User: The target is an Sm domain-containing protein from the TACK group of archaea, possibly just one domain of it.

Target sequence: MWRIKLPKLPLAVLKSALNKKVRIKLKDNSTYEGQLIALDEYMNIALSDTIELDENNNPRVRWGITLIRGNNILWVEILE

Starting nanobody (VHH): QVQLVESGGGLVQAEGSLRLSCLVSGDVPVIFSEGWYRQAPGKQREFVARIYMDGVLDYADSVRGRFTISKDNSKKTLYLQMGSLQPEDTAVYYCRLISTSDYWGQGTQVTVSS

Here is the predicted structure of the unmutated complex.
Amino acid sequence: MWRIKLPKLPLAVLKSALNKKVRIKLKDNSTYEGQLIALDEYMNIALSDTIELDENNNPRVRWGITLIRGNNILWVEILE
Amino acid sequence: QVQLVESGGGLVQAEGSLRLSCLVSGDVPVIFSEGWYRQAPGKQREFVARIYMDGVLDYADSVRGRFTISKDNSKKTLYLQMGSLQPEDTAVYYCRLISTSDYWGQGTQVTVSS
Repeated sequence: MWRIKLPKLPLAVLKSALNKKVRIKLKDNSTYEGQLIALDEYMNIALSDTIELDENNNPRVRWGITLIRGNNILWVEILE
Repeated sequence: QVQLVESGGGLVQAEGSLRLSCLVSGDVPVIFSEGWYRQAPGKQREFVARIYMDGVLDYADSVRGRFTISKDNSKKTLYLQMGSLQPEDTAVYYCRLISTSDYWGQGTQVTVSS
């Protein structure tokens, strides 16, 4: 599994994923997928073309540009 | 060609007030956050205040309750209202905008005399 759990995810690795597709699991068990377009040093991030996935990783809800707070992130998977 | 230009710095007496402005020029496709940082002589640059794209405000503990960050989208201007100023607030204040790129202004000097 190529997933990196916070807080062990180095900021430099996440910065290398700018403009790439990522999948993000939140601590509330929700899952989001989108293009990483911005982040800060606290790992707060913005995704574009964001979709919320169900437990089978099928699209459930489409969001536009979404802010995800770093303290809510369980893990990040870099897809592209 | 995004530019950030700070203004409003200067010399002020302790317990005084000052309002900093940061004018954003150019096209910024997505603003993730806008904020203020400061650097005092001999110290590392430190976070002061910021606004995230969802409207959440964040402040350093040292300025919470004394400083207020705000913005006026119609004027493309970010503000920092600084009250109850102390000599320890003396620094160069920098405006920062995070979009798909990270932009910084050139800074404006704030000097608080006792």

Where is the site?

Model: It lies mostly on the target's strands, where hydrophobic I37, A38, L39, I45, A46 and L67 adjoin polar D40 and N44. Target loops add E41, Y42, I65 and R69. All structures and binding effects here are computed predictions, not measurements. Numbering is sequential along each chain, not by an antibody scheme.

User: The first step mutates the nanobody with D54N/R96D. D54 in CDR2 rests on target L67, and R96 in CDR3 forms a salt bridge with target E41. What happens?

Model: It ranks worse than the start, which remains the parent sequence, and no reliable pose emerges. An acid at 96 probably turns attraction to target E41 into repulsion, though D54N may contribute.

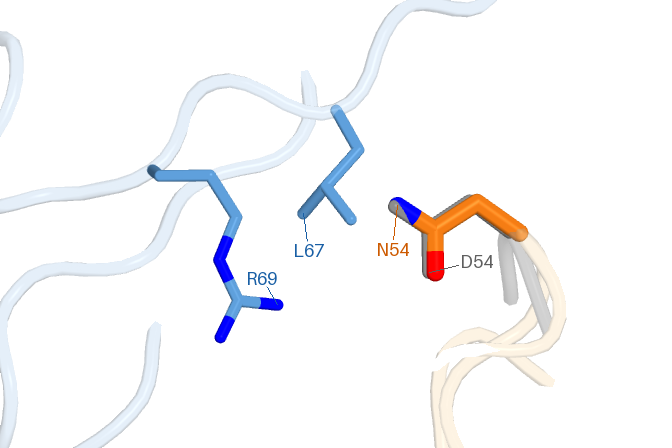
D54N laid onto the parent's pose, with the old side chain gray, the new one orange, and target L67 and R69 blue. Throughout, dashed lines are the polar contacts of just the one model drawn; the text counts only contacts that most of the models share.

User: What about F32E/S99L? F32 in CDR1 lies against target A38, L39, D40, N44, I45, A46 and L67, while S99 in CDR3 grazes target I37 and A38.

Model: The predicted effect is strongly negative, and the binder's placement is uncertain. Burying glutamate in a largely hydrophobic patch beside target D40 is likely costly.

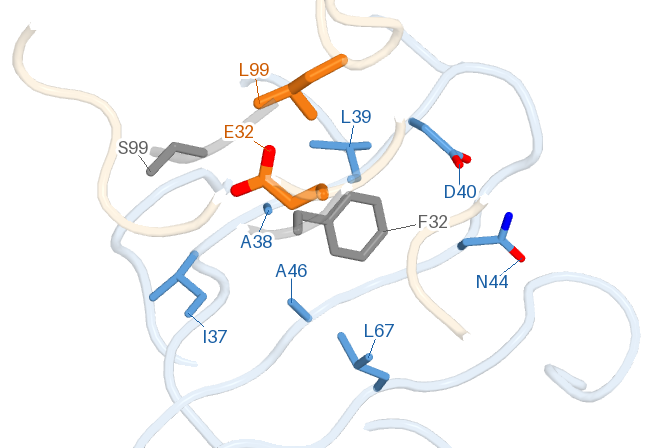
F32E/S99L with target I37 through D40, N44, A46 and L67.

User: And R50N/D54K? These CDR2 residues contact target Y42 and L67, respectively.

Model: It ranks far worse, with no dependable pose. Lysine might repel target R69, and asparagine may be too short to reach target Y42.

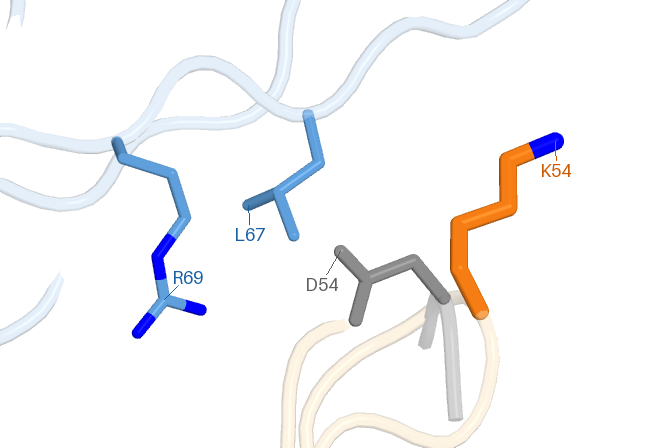
D54K overlaid on the parent's pose, near target L67 and R69.

User: F32N/V56P changes the residue on the hydrophobic patch and a CDR2 valine that brushes target R69. How does it fare?

Model: The calculation disfavors it and leaves the contacts unresolved. Asparagine is plausibly too polar for the patch, and proline could distort the loop.

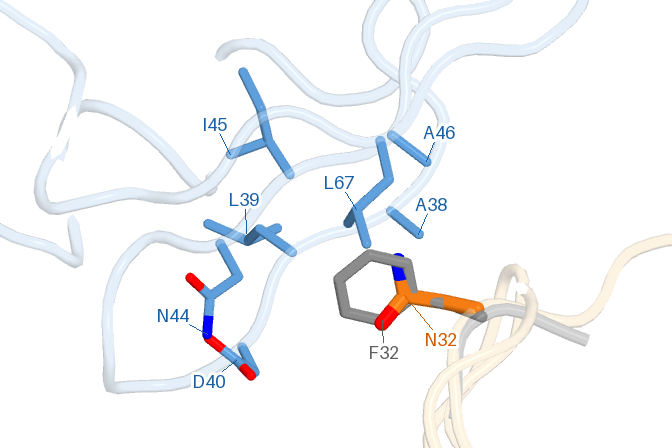
F32N in the parent's pose, among target residues including A38, A46 and L67.

User: What does V30I/F32A do? V30 in CDR1 leans on target I37, beside the patch under F32.

Model: This is expected to be a weaker binder. Its pose is unclear, but alanine would presumably leave much of the patch uncovered.

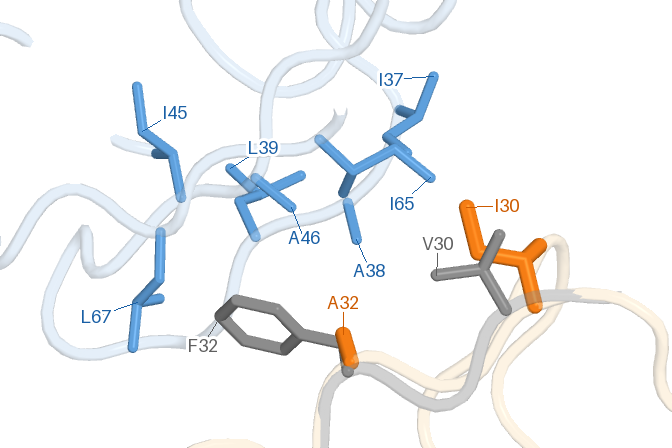
V30I/F32A laid onto the parent's pose, with target residues including I37, I65 and L67.

User: Next is R50L/Y52G. R50 meets target Y42, while Y52 in CDR2 hydrogen-bonds to target D40 and N44 and lies against N44 and R69.

Model: It is heavily disfavored, with no settled placement. Glycine removes the ring and may loosen CDR2, although the loss of arginine could also matter.

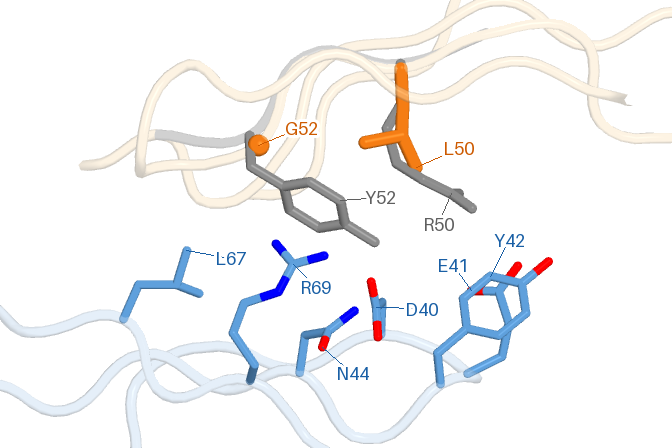
R50L/Y52G overlaid on the parent's pose, near target D40, Y42, N44 and R69.

User: How about F32A/E34M? F32 covers the patch, whereas E34 in CDR1 has no steady target contact.

Model: That ranks far worse and yields no trustworthy pose. Both steps containing F32A lose, so their different severity probably reflects the accompanying mutations.

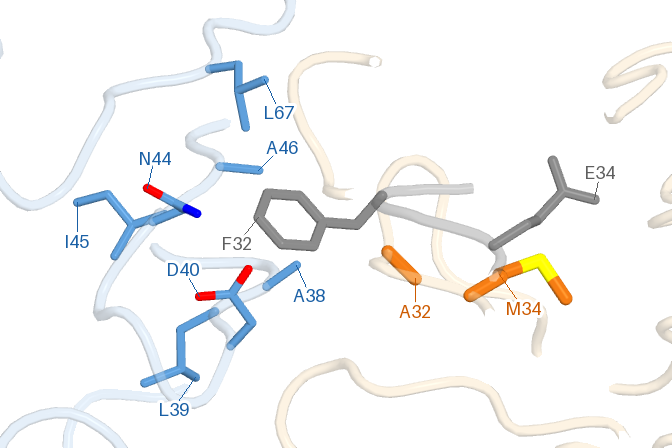
F32A/E34M with target residues including A38, D40, A46 and L67.

User: And F32I/D54M, at the patch and the neighboring contact with target L67?

Model: The predicted effect is negative, and the new contacts are uncertain. Hydrophobicity alone may not suffice at 32, where a branched side chain could fit poorly, but D54M might be responsible instead.

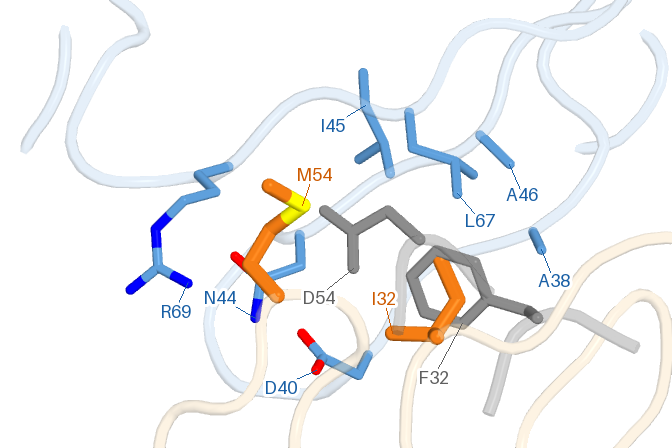
F32I/D54M near target A38, A46, L67 and R69.

User: V30S/Y52N alters the valine on target I37 and the tyrosine on target D40, N44 and R69. What follows?

Model: A much weaker binder is expected, without a clear pose. Both replacements are small and polar, so they likely give up packing in both loops.

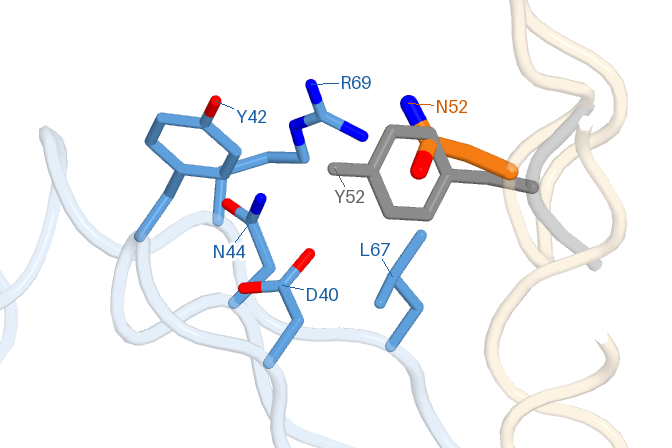
Y52N set in the parent's pose, near target D40, N44 and R69.

User: What about M53L/T100R? M53 in CDR2 sits on target L67, and T100 in CDR3 skims target I37.

Model: It ranks worse, and the binder cannot be placed reliably. Leucine may fit less well than methionine, or arginine may be too bulky at this edge.

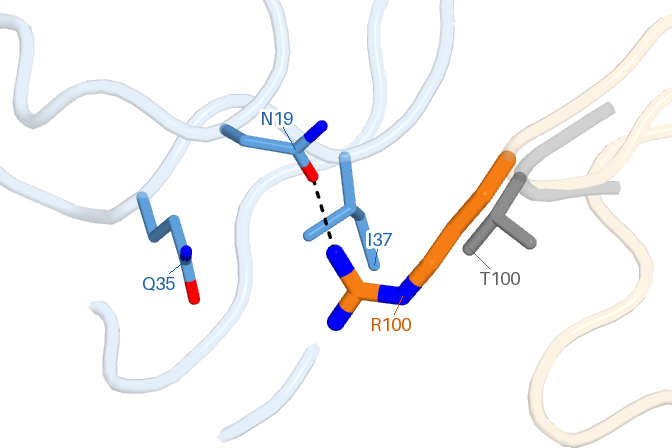
T100R with target N19, Q35 and I37.

User: And V30I/F32M, where valine touches target I37 and phenylalanine covers the patch?

Model: This ranks better and becomes the parent sequence. I30 keeps target I37 and adds I65, while M32 touches everything F32 did. Binder Y52 loses its hydrogen bond to target D40. The wider reach of isoleucine and the flexibility of methionine may improve the fit, but neither mutation is tested alone.

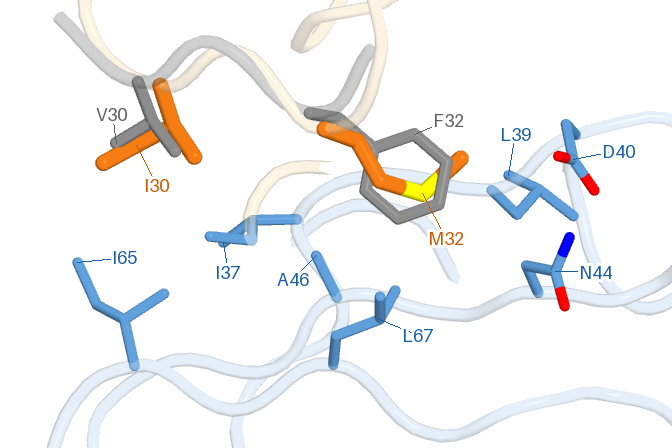
V30I/F32M against target residues including I37, A46, I65 and L67.

User: I30F/M32Q then changes those same residues, now on target I37, I65 and the patch. How does it compare?

Model: The calculation strongly disfavors it and finds no convincing pose. Glutamine is about as long as methionine but polar, which probably suits the patch badly. Phenylalanine may also crowd position 30.

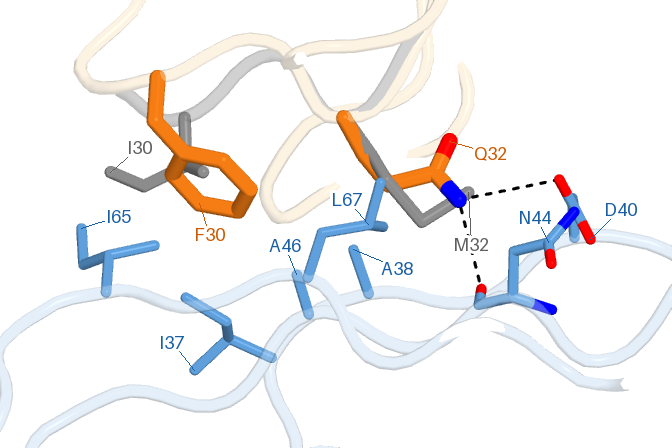
I30F/M32Q near target I37, A46, I65 and L67.

User: What of R50V/M53I, at the contacts with target Y42 and L67?

Model: It ranks far worse, leaving the interface undefined. Short, branched side chains may not reach as far as arginine and methionine do.

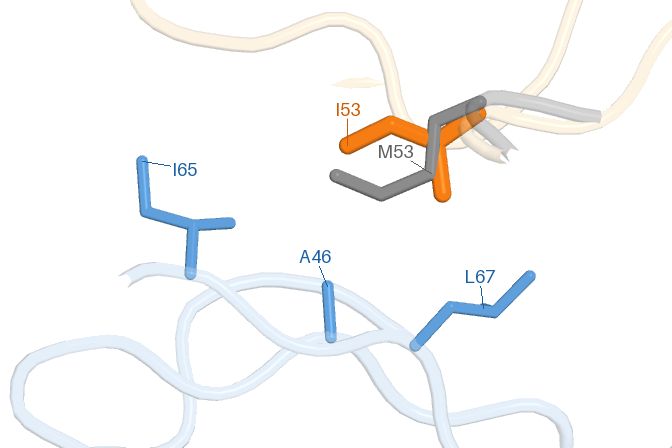
M53I laid onto the parent's pose, with target A46, I65 and L67.

User: And D54E/S99Y? D54 rests on target L67, and S99 lightly touches target I37 and A38.

Model: The predicted effect is strongly negative. No firm contacts explain it, though with charge preserved, added bulk is a reasonable suspect.

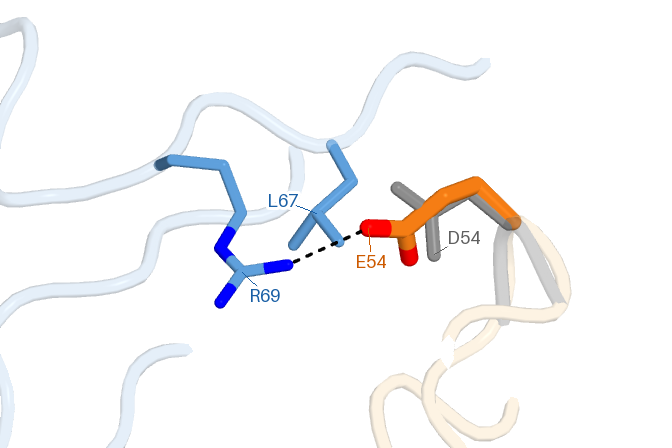
D54E beside target L67 and R69.

User: Next comes Y52F/V56S. Y52 now hydrogen-bonds to target N44 and lies against N44, L67 and R69, while V56 brushes target R69.

Model: This is expected to be a stronger binder, and both mutations carry forward. F52 keeps the packing without the hydrogen bond, and S56 still grazes target R69. Elsewhere, binder D58 gains a salt bridge to target R69, and binder I98 settles against target D40. A small shift in seating may account for the gain.

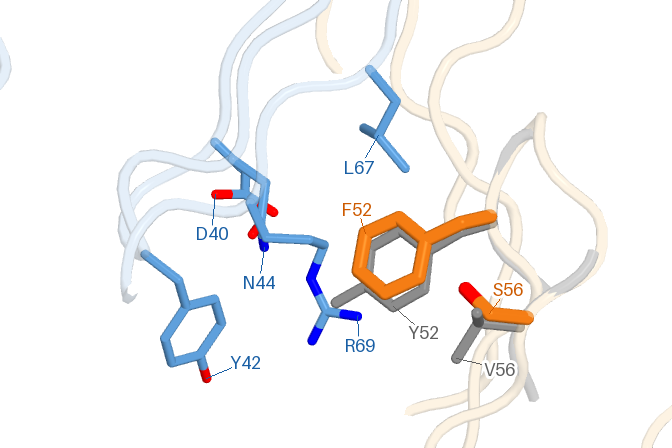
Y52F/V56S with target D40, Y42, N44, L67 and R69.

User: How does F52I/D58T do? It changes the ring on target N44, L67 and R69, and the CDR2 acid paired with that arginine.

Model: It is strongly disfavored, with no reliable pose. Removing both ring and charge likely strips away the main hold on target R69.

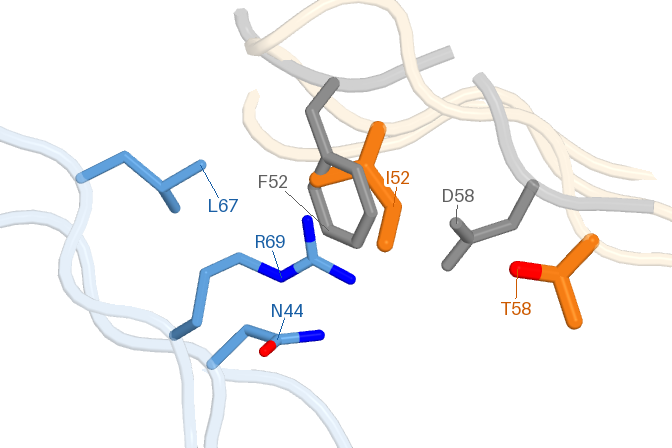
F52I/D58T with target N44, L67 and R69.

User: What about F52Y/T100R? F52 lies on target N44, L67 and R69, and T100 just reaches target L18 and I37.

Model: It ranks worse. Y52 regains its hydrogen bond to target N44, and R100 hydrogen-bonds to target N19 and packs against I37, but binder I98 loses target D40. The added bonds may not repay the cost of shedding water from polar groups.

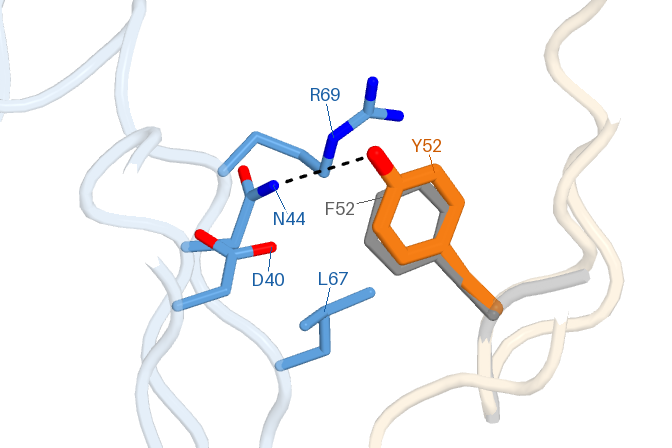
F52Y with target D40, N44, L67 and R69.

User: And L57T/T100S? L57 in CDR2 has no steady target contact, and T100 skims target L18 and I37.

Model: The predicted effect is positive, making this the parent sequence. T57 still lacks steady contact, and S100 only grazes target L18, I37 and A38. These contacts do not explain the gain.

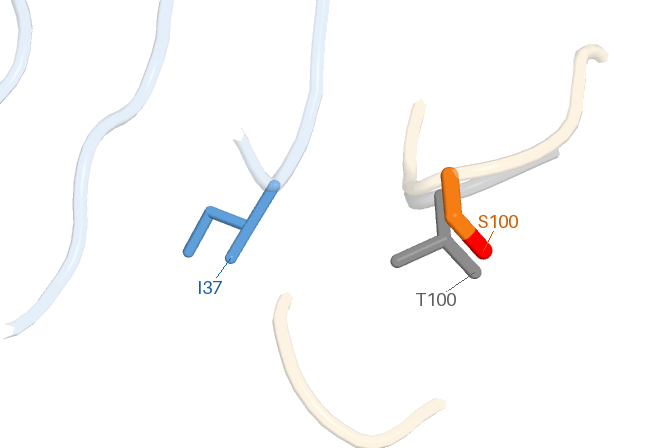
T100S beside target I37.

User: Which design is best overall?

Model: The one carrying V30I/F32M/Y52F/V56S/L57T/T100S. It ranks far better than the start, and its predicted interface is moderately confident.

Final sequence: QVQLVESGGGLVQAEGSLRLSCLVSGDVPIIMSEGWYRQAPGKQREFVARIFMDGSTDYADSVRGRFTISKDNSKKTLYLQMGSLQPEDTAVYYCRLISSSDYWGQGTQVTVSS

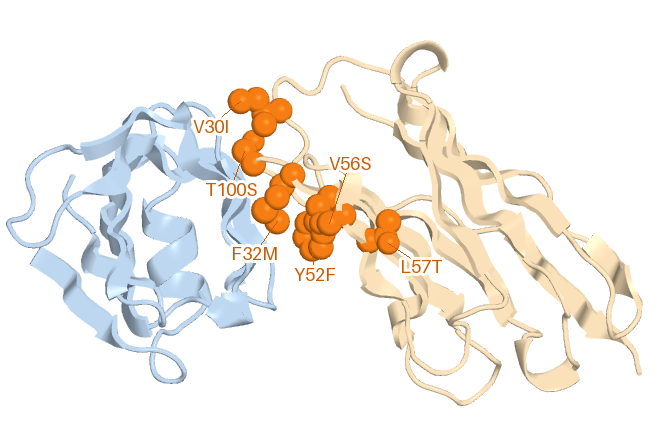
The final complex, with the target pale blue, the binder pale orange and the mutated side chains as orange spheres.

User: What does this target want from a binder?

Model: The predictions favor a hydrophobic center with charged partners around it. In CDR1, that means isoleucine at 30 against target I37 and I65, and flexible methionine at 32 across the strand patch. In CDR2, they favor phenylalanine at 52 on target N44, L67 and R69, methionine at 53 on target L67, and arginine at 50 on target Y42, despite its closeness to the like-charged target R69. Binder D58 and R96 pair with target R69 and E41, and binder I98 rests on target D40.

They disfavor variants with polar or tiny residues at 32, no ring at 52, shorter side chains at 50, replacements at 53 or 54, broken salt bridges, or bulk at 99 and 100. Every step pairs two mutations, so these preferences for individual positions remain inferences.